Side-chain changes in a minibinder against dihydrofolate reductase

The starting design was a 66-residue minibinder of three helices, with its second helix lying deep against dihydrofolate reductase from Panacagrimonas.

Target sequence: MKVTLQLATSLDGYIARPDGGFDWCFTDQDYGQGAFFASVDSVIMGRHSYELTRKMGEHLDPAKRYYVLSRRGMRADGENVFPFSGDVADLRLRMVEDGMKHAWLFGGAEVCGQFAQEGLIDECMIAVHPLALGGGVPLFRGLLRDLRMKLLNSRTYSTGLVMLHYQVLNQV

Starting design: QEEIFKAIEKLKKYLFREPQAALASDDDDDGLSDDEIAANYYFLFNFLRAMVYNNPATLKQIQSLQ

Predicted complex (target, then binder):
């Protein structure tokens, strides 16, 4: 199973302002987002991100599975929502057992950090925006060791956005 | 196309215009700082904008936002 982290950052590696602001994210083009979502069969998300999705309405793509990390447990809201309590490594094993092939590591930041720390991210697709924020929520906070990467592809856009696609070289 | 891009811009404005209402604090947000909790709106934005390209129901939902 392949786990892909896909999101936008500033040039200096922040995903949001300190207040959560993302006003700087371009909205004028697809930037490959539709094709990326079509390529995944599952989404890994934290409970708070899931609850916000629920507040916006209940339309989840029924062709995908949604694995929701929750320490307390939670009620499943449909046949394609799978609550999970436990370590992220055990979640990955459960998803492999369930037959998942390509998972989007959606977030939030704590879930992304846990996957990074356990060496469970296989690829990163990062839309680097042409600005420096100078502070905010970093993409990776508190890594105990470097994530080494091999460039798979890059694409530049006339807006100055650069899509970077990396393979993460997980050392065992 | 242009309809989708307008909807995504509307979504961005809607999510950032809403008060950053506190999410319920529990065991699942253990160790999260206030800025990481606030960034959950970015993650929701990123999710919905990726989904809209292949999901007409998502586009309709975003277009109906107040």
């Amino acid at each position: 199973m392949k786990v892909t982290l896909q999101l936008a950052t500033s040039l200096d590696g922040y995903i949001a302002r300190p207040d959560g602001g993302f006003d700087w994210c371009f909205t004028d083009q697809d930037y490959g987002q539709g094709a990326f979502f079509a390529s995944v069969d599952s989404v890994i998300m934290g409970r708070h991100s899931y609850e916000l999705t629920r507040k916006m309405g209940e339309h989840l793509d029924p062709a995908k599975r949604y694995y929701v990390l929750s320490r307390r447990g939670m009620r499943a809201d449909g046949e394609n929502v799978f609550p999970f309590s436990g370590d992220v490594a055990d979640l990955r094993l459960r998803m492999v057992e369930d037959g998942m092939k390509h998972a989007w590591l959606f977030g939030g930041a704590e879930v992304c950090g846990q996957f990074a720390q356990e060496g469970l991210i296989d690829e990163c697709m990062i839309a680097v925006h042409p600005l420096a924020l100078g502070g905010g929520v970093p993409l990776f906070r508190g890594l105990l060791r470097d994530l080494r990467m091999k460039l798979l592809n890059s694409r530049t856009y006339s807006t100055g956005l650069v899509m970077l696609h990396y393979q993460v070289l997980n050392q065992v | 196309q242009e309809e989708i891009f307008k909807a995504i811009e509307k979504l961005k404005k809607y999510l950032f215009r809403e008060p950053q209402a506190a999410l319920a604090s529990d065991d699942d947000d253990d160790g999260l700082s206030d800025d990481e909790i606030a960034a959950n709106y970015y993650f929701l934005f990123n999710f919905l904008r990726a989904m809209v390209y292949n999901n007409p129901a998502t586009l309709k939902q975003i277009q109906s936002l107040q």

In that helix, the binder's Y42, F43, L44 and F47 met largely hydrophobic target residues, including I15, F22, L52, W104 and F106. Helix 1 ran along the target's G21 to Q29, an acidic binder loop faced the target's R47 and R72, and helix 3 rested near the target's M56. Every statement about binding here comes from a prediction, and the structures too were computed rather than measured. Each variant was made from, and compared with, the best design so far, called the template. Substitutions always refer to the binder.

The first variant was F5Y/D28S/A39D/A57S. The binder's F5 had touched the target's D28 and Q29, while its own D28 formed a salt bridge with target R47 and hydrogen bonds to S70 and R71. A39 and A57 had met target V137 and H59, respectively. The variant underperformed in silico. Y5 kept the old contacts and D39 gained a hydrogen bond to the target's A109 backbone, but S28 and S57 lost their partners. Removing an acid from a basic patch may have contributed.

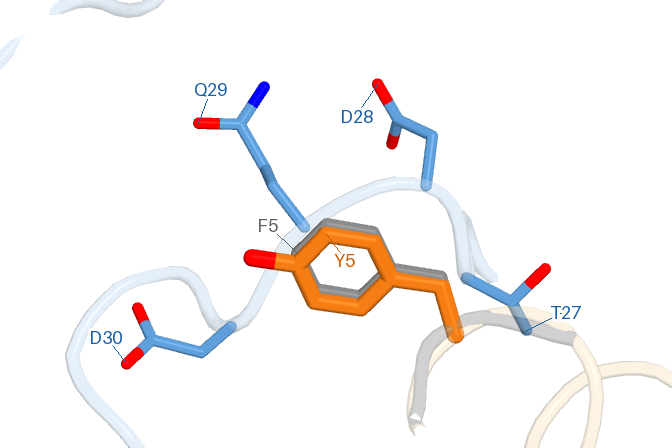
F5Y beside the target's T27 to D30, with the old side chain gray, the new one orange and target residues blue. In every panel, a dashed line is a polar contact in that particular model; only those that persist from model to model count as bonds in the text.

E9L/Y42I/F47L/Q61E came next. E9 and Q61 had hydrogen-bonded to the target's T27 and M56 backbone, Y42 had lain against target L7, A8, F22 and C25, and F47 had sat among target V43, L60, Y66, W104 and F106. This was expected to be a far weaker binder. The complex could not be modelled reliably, so the loss could not be traced to any one substitution.

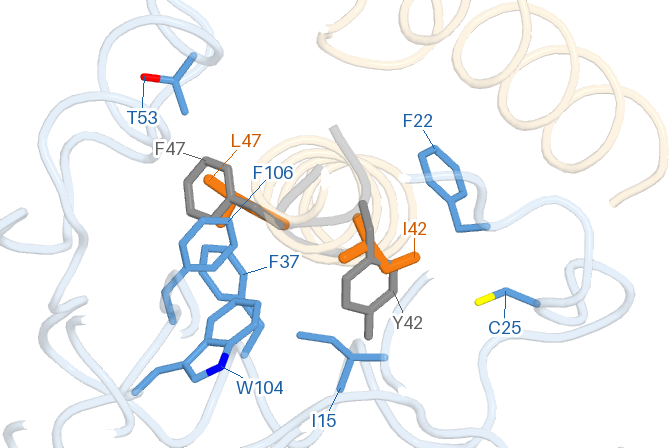
F47L and Y42I with the target's I15, F22, F37, W104 and F106.

P19F replaced a proline in helix 1 that had no lasting contact with the target. It outperformed the start in silico by a wide margin and became the template. F19 lay against the target's D19 and G20, and the binder's F16 now reached G20 too. Glycine leaves backbone exposed for a hydrophobic side chain to cover, and proline cannot donate a helical hydrogen bond, so new packing, a more regular helix or both could explain the gain.

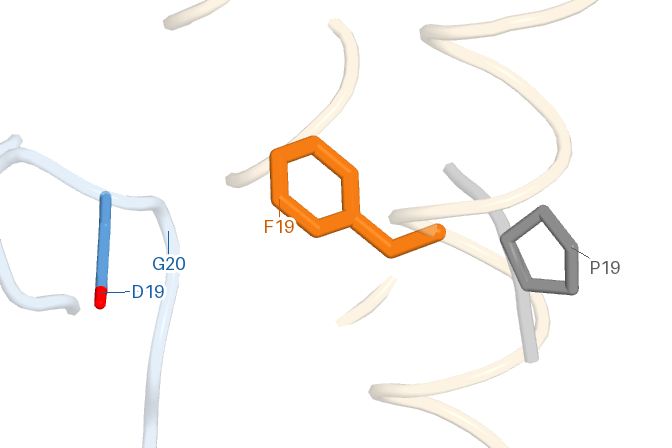
P19F near the target's D19 and G20, with the old binder laid onto the new pose.

N40D/Y42V/M51A/N55R altered helix 2 and the loop after it. N40 had hydrogen-bonded to target S49, and Y42 had touched target L7, A8, I15 and F22. M51 had met target F37 and D61, and N55 had hydrogen-bonded to that same D61. Expected to be a stronger binder, this variant became the template. D40 accepted hydrogen bonds from the backbone of target G46, H48 and S49, at the start of a helix, where free amide groups suit a carboxylate. R55 formed a salt bridge with target D61, while V42 and A51 retained only F22 and F37, respectively. The polar gains plausibly helped, though no substitution was tested separately.

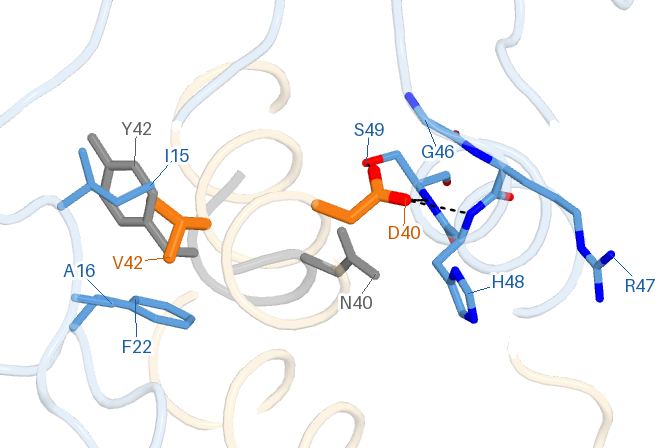
N40D and Y42V with the target's F22 and G46 to S49.

F47Y added a hydroxyl to the ring lying among the target's F37, V43, L60, Y66 and W104. Predicted binding was about the same, and the template stayed. Y47 kept most of that packing and hydrogen-bonded to target Y66. The new bond may only have repaid the cost of taking a hydroxyl out of water.

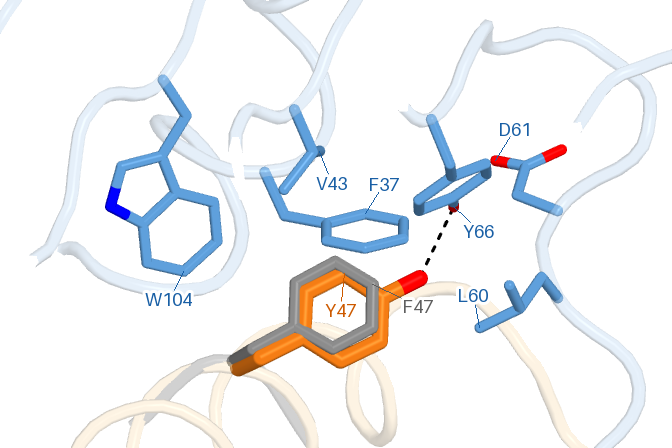
F47Y among the target's F37, V43, L60, Y66 and W104.

D34K reversed a charge in helix 2, at a position with no regular target partner. It performed on a par with the template in silico. K34 touched the target's D19 without forming a salt bridge, suggesting that charge mattered little here.

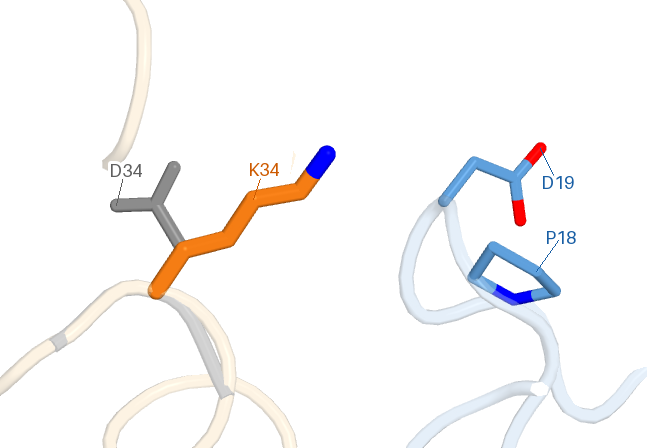
D34K near the target's P18 and D19.

F19L exchanged the ring resting on target G20 for a branched aliphatic side chain. The prediction hardly moved. L19 still covered G20, so the earlier gain apparently did not require an aromatic ring. The template kept F19.

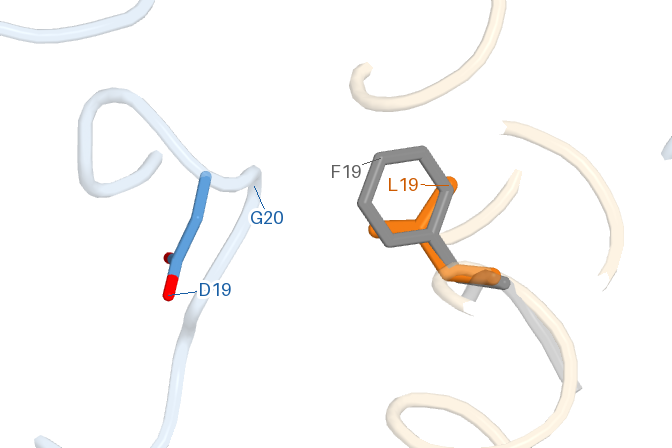
F19L beside the target's D19 and G20.

In F47H/A51S/Y53H/R55K, the outgoing F47 had occupied the hydrophobic pocket by target W104, A51 had touched target F37, Y53 had met target D30 and G34, and R55 had paired with target D61. A weaker binder was expected. H47 reached only target F37 and Y66, S51 and H53 lost packing, and K55 turned to target E58. Smaller or more polar groups probably suited this hydrophobic surface less well.

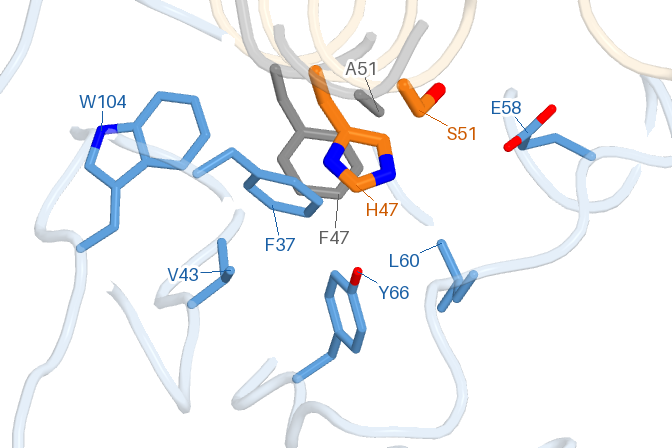
F47H and A51S with the target's F37, V43, L60, Y66 and W104.

L15M changed a helix 1 residue that touched the target's F22 and L52. The variant neither outperformed nor underperformed in silico. M15 kept both partners, as might be expected of a similarly sized hydrophobic side chain.

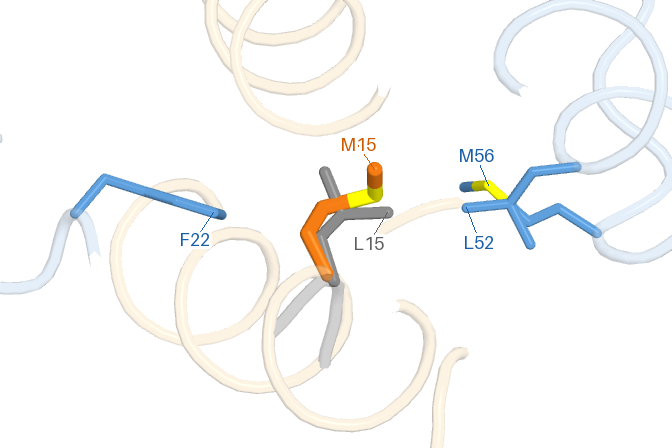
L15M with the target's F22, L52 and M56.

R55K was then made alone, replacing the arginine that bridged to target D61 and hydrogen-bonded to the H59 backbone. Expected binding was essentially unchanged. The lysine kept the backbone bond and paired with target E58 instead. With acids on offer nearby, either base seemed to serve, making this substitution an unlikely sole cause of the earlier loss.

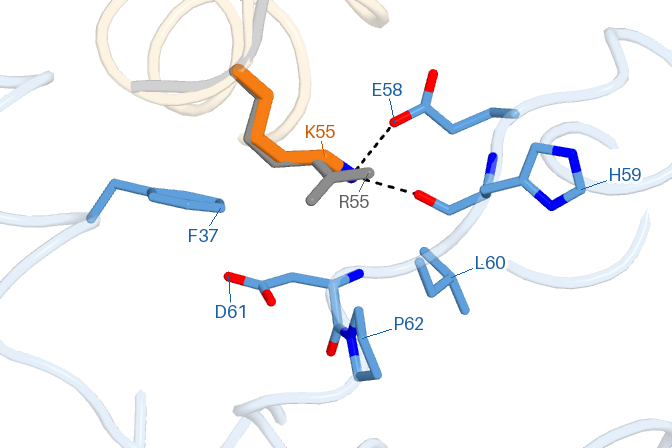
R55K near the target's E58, H59 and D61.

N46H replaced a helix 2 residue that only grazed the target's A8, Q33 and W104. It matched the template in silico. H46 reached target L7, but the binder's R49 lost its packing against target Q33, perhaps an even trade.

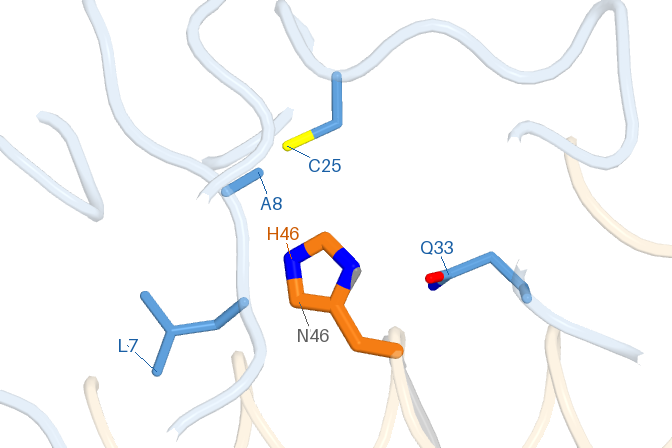
N46H with the target's L7, A8, C25 and Q33.

F5Y was also tried alone, at the ring lying on the target's D28 and Q29. There was no appreciable change in the prediction. Y5 made the same contacts, which suggested that the first variant had suffered from its other substitutions.

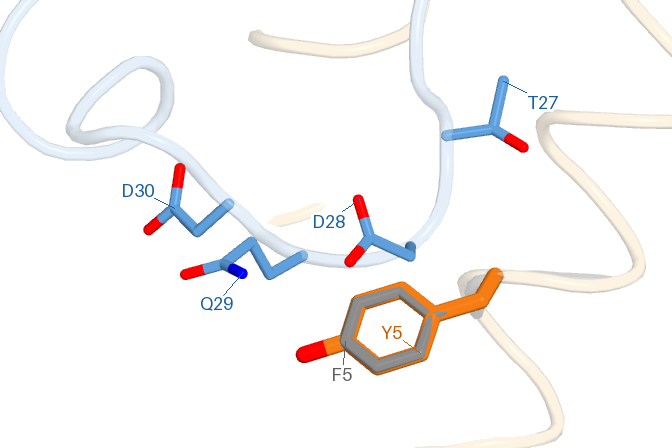
F5Y alongside the target's T27, D28, Q29 and D30.

K12F removed a helix 1 lysine that lay against target F22 and D23 and hydrogen-bonded to the backbone of D23 and C25. This variant was expected to be a weaker binder. F12 preserved the packing but lost the hydrogen bonds, and the binder's E9 and L15 also lost contacts. The likely lesson was that these backbone carbonyls needed a donor, which a phenyl ring cannot supply.

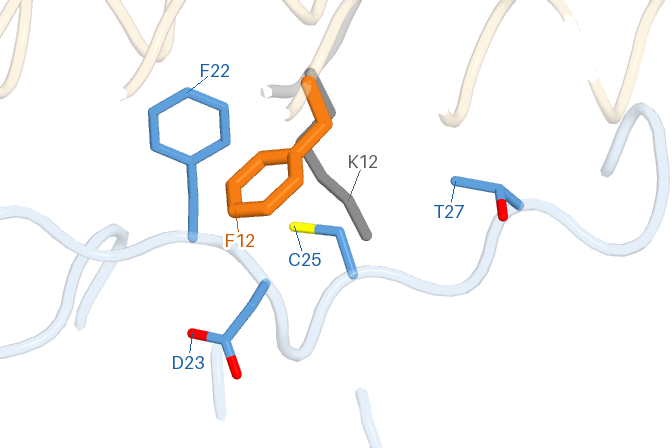
K12F with the target's F22, D23, C25 and T27.

F5M/D30L/A39I/Q61A followed. The binder's D30 had formed a salt bridge with target R47 and hydrogen bonds to the R71 and R72 backbone. F5 had touched target D28 and Q29, A39 had skimmed target I15 and G107, and Q61 had bonded to the target's M56 backbone. In silico, the combination underperformed. M5 kept its partners and I39 gained packing on target I15, A109 and V137, but L30 met only target H48, and A61 lost the hydrogen bond. The added hydrophobic contact probably failed to offset the polar losses.

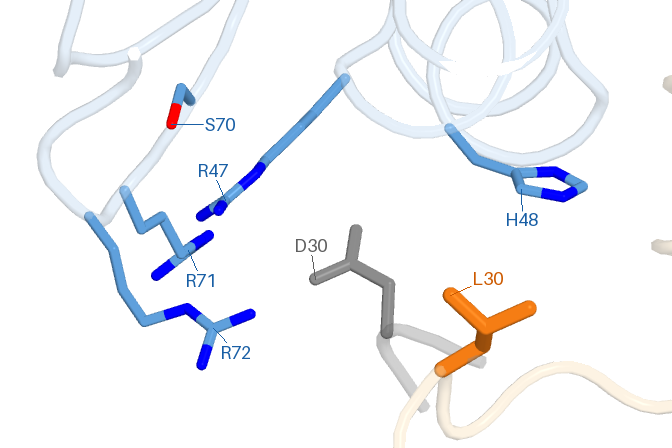
D30L near the target's R47, H48 and S70 to R72.

In E18W/D35N/A38I/A39F, the original E18 and D35 had formed salt bridges with target K55 and R141, respectively. A38 had been at the fringe of target G20 and V137, and A39 at that of I15 and G107. A much weaker binder was expected. All the enlarged side chains found packing, F39 against target I15, G108 and A109, but both salt bridges disappeared. Crowding by helix 2 or lost charge pairing could have been responsible.

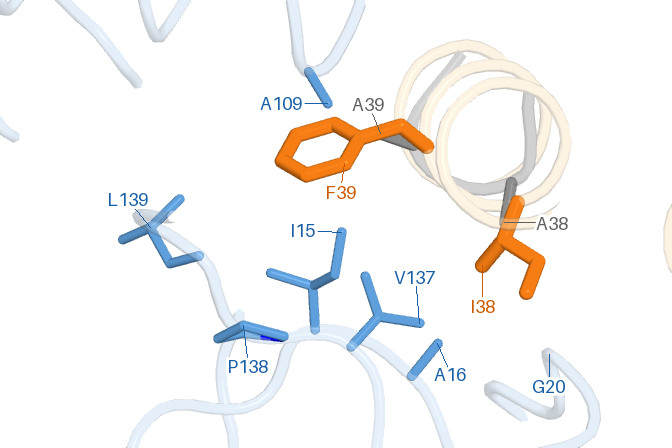
A39F and A38I with the target's I15, G20, A109 and V137.

E18I removed just the glutamate that touched target L52 and paired with target K55. The result was level with the template in silico. I18 merely brushed target M56, so that salt bridge appeared dispensable, and its loss alone was unlikely to explain the preceding result.

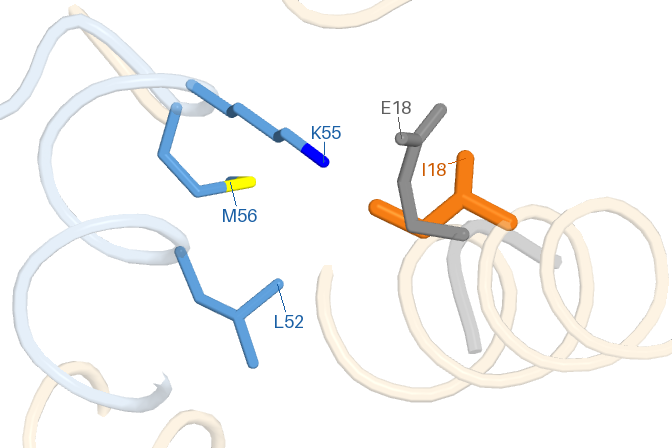
E18I near the target's L52, K55 and M56.

K12W/F16T/A39Q/D40P changed two helices. K12 had bonded to the target's D23 and C25 backbone, F16 had covered target D19 to F22, A39 had lightly touched target I15 and G107, and D40 had bonded to target G46, H48 and S49. The variant underperformed heavily in silico. The binder shifted position, W12 and P40 lacked the old hydrogen bonds, and T16 lost most of the packing. Q39 bonded to the target's A109 backbone, but this was probably little compensation, and proline may also have distorted helix 2.

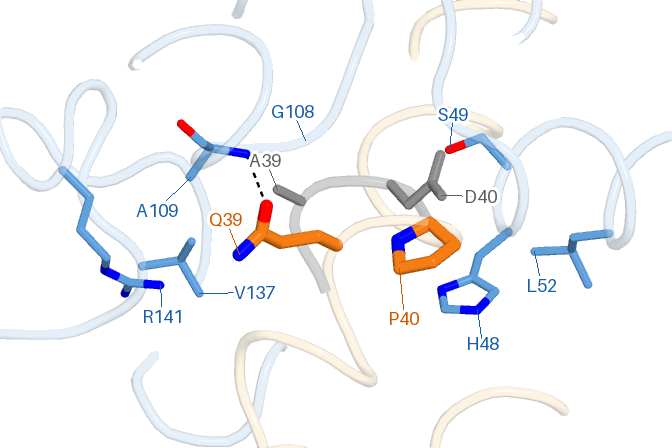
D40P and A39Q with the target's H48, S49, A109 and V137.

L15K/E36I/A51G/Y53F replaced L15, which touched target F22 and L52, and E36, which paired with target R71 while lying near the like-charged E110. It also replaced A51, against target F37, and Y53, against target D30 and G34. This design was expected to be a far weaker binder. No trustworthy arrangement of the complex emerged, leaving no contacts to interpret. A charge on a hydrophobic patch and a glycine within a helix were both plausible liabilities.

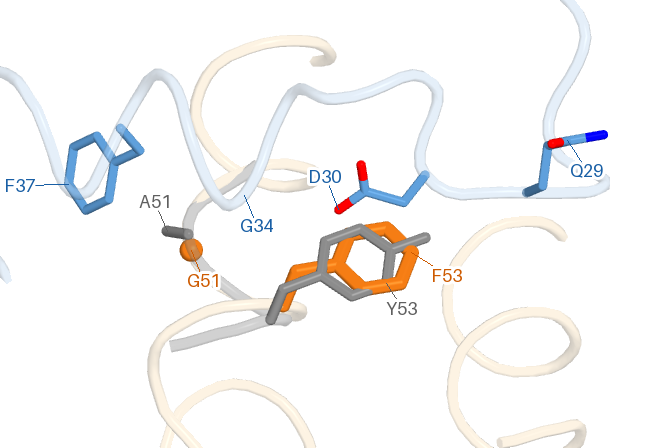
Y53F and A51G with the target's Q29, D30, G34 and F37.

In F5D/A50S/R55N/Q61R, F5 had rested on target D28 and Q29, A50 had fitted against target Q33, F37 and W104, R55 had paired with target D61, and Q61 had bonded to the target's M56 backbone. The variant underperformed sharply in silico. D5 had little contact, S50 traded aromatic neighbours for hydrogen bonds, and N55 lost hold of the target, although R61 gained a salt bridge with target E58. The new polar bonds apparently did not make up for the lost packing and the lost pairing with D61.

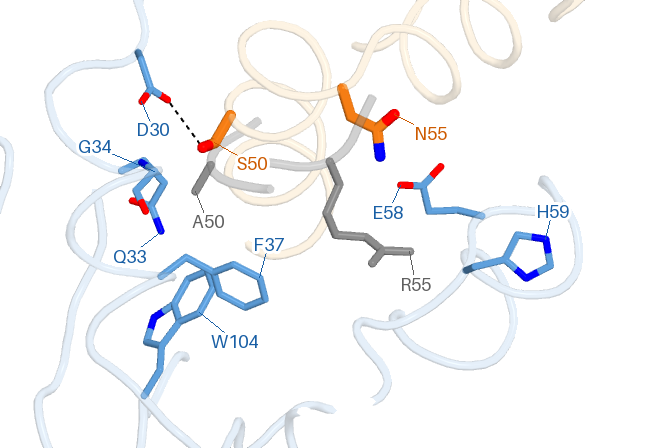
A50S and R55N with the target's Q33, F37, E58, H59 and W104.

The best design overall carried P19F and N40D/Y42V/M51A/N55R. It was expected to be a far stronger binder than the start, and its interface was modelled with confidence.

Final design: QEEIFKAIEKLKKYLFREFQAALASDDDDDGLSDDEIAADYVFLFNFLRAAVYNRPATLKQIQSLQ

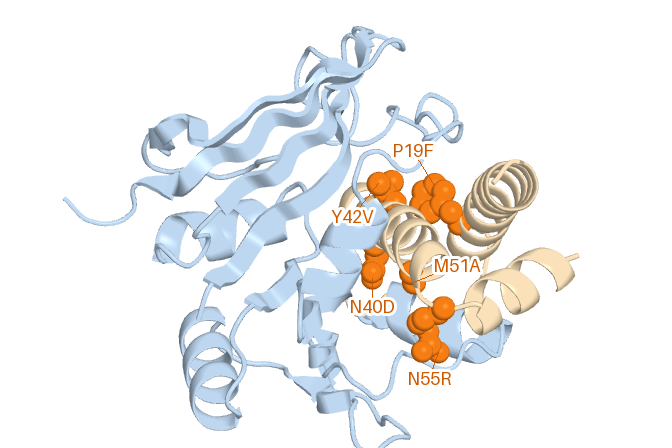
The final complex, with the target pale blue, the binder pale orange and side chains that differ from the start as orange spheres.

The predictions favored a hydrophobic helix 2 face surrounded by well-placed polar groups. The binder's F43, L44, F47 and A50 carried the central packing, with phenylalanine or tyrosine serving at 47 in the pocket by target W104. In helix 1, they favored phenylalanine or leucine over proline at 19, beside target G20, accepted leucine or methionine at 15, and preferred lysine to phenylalanine at 12, where the target offered backbone carbonyls.

On evidence from combined substitutions, the predictions also favored aspartate at binder position 40, against the target's G46 to S49, acids at 28 and 30, facing target R47 and R72, and a base at 55, near target E58 and D61. The single changes at binder positions 18, 34 and 46 made little difference. The main thing to avoid was exchanging a hydrogen-bonding anchor for hydrophobic bulk. Enlarging A39 and putting small polar groups against target F37 also called for caution, as both occurred only in variants predicted to be weaker, though neither was tested alone.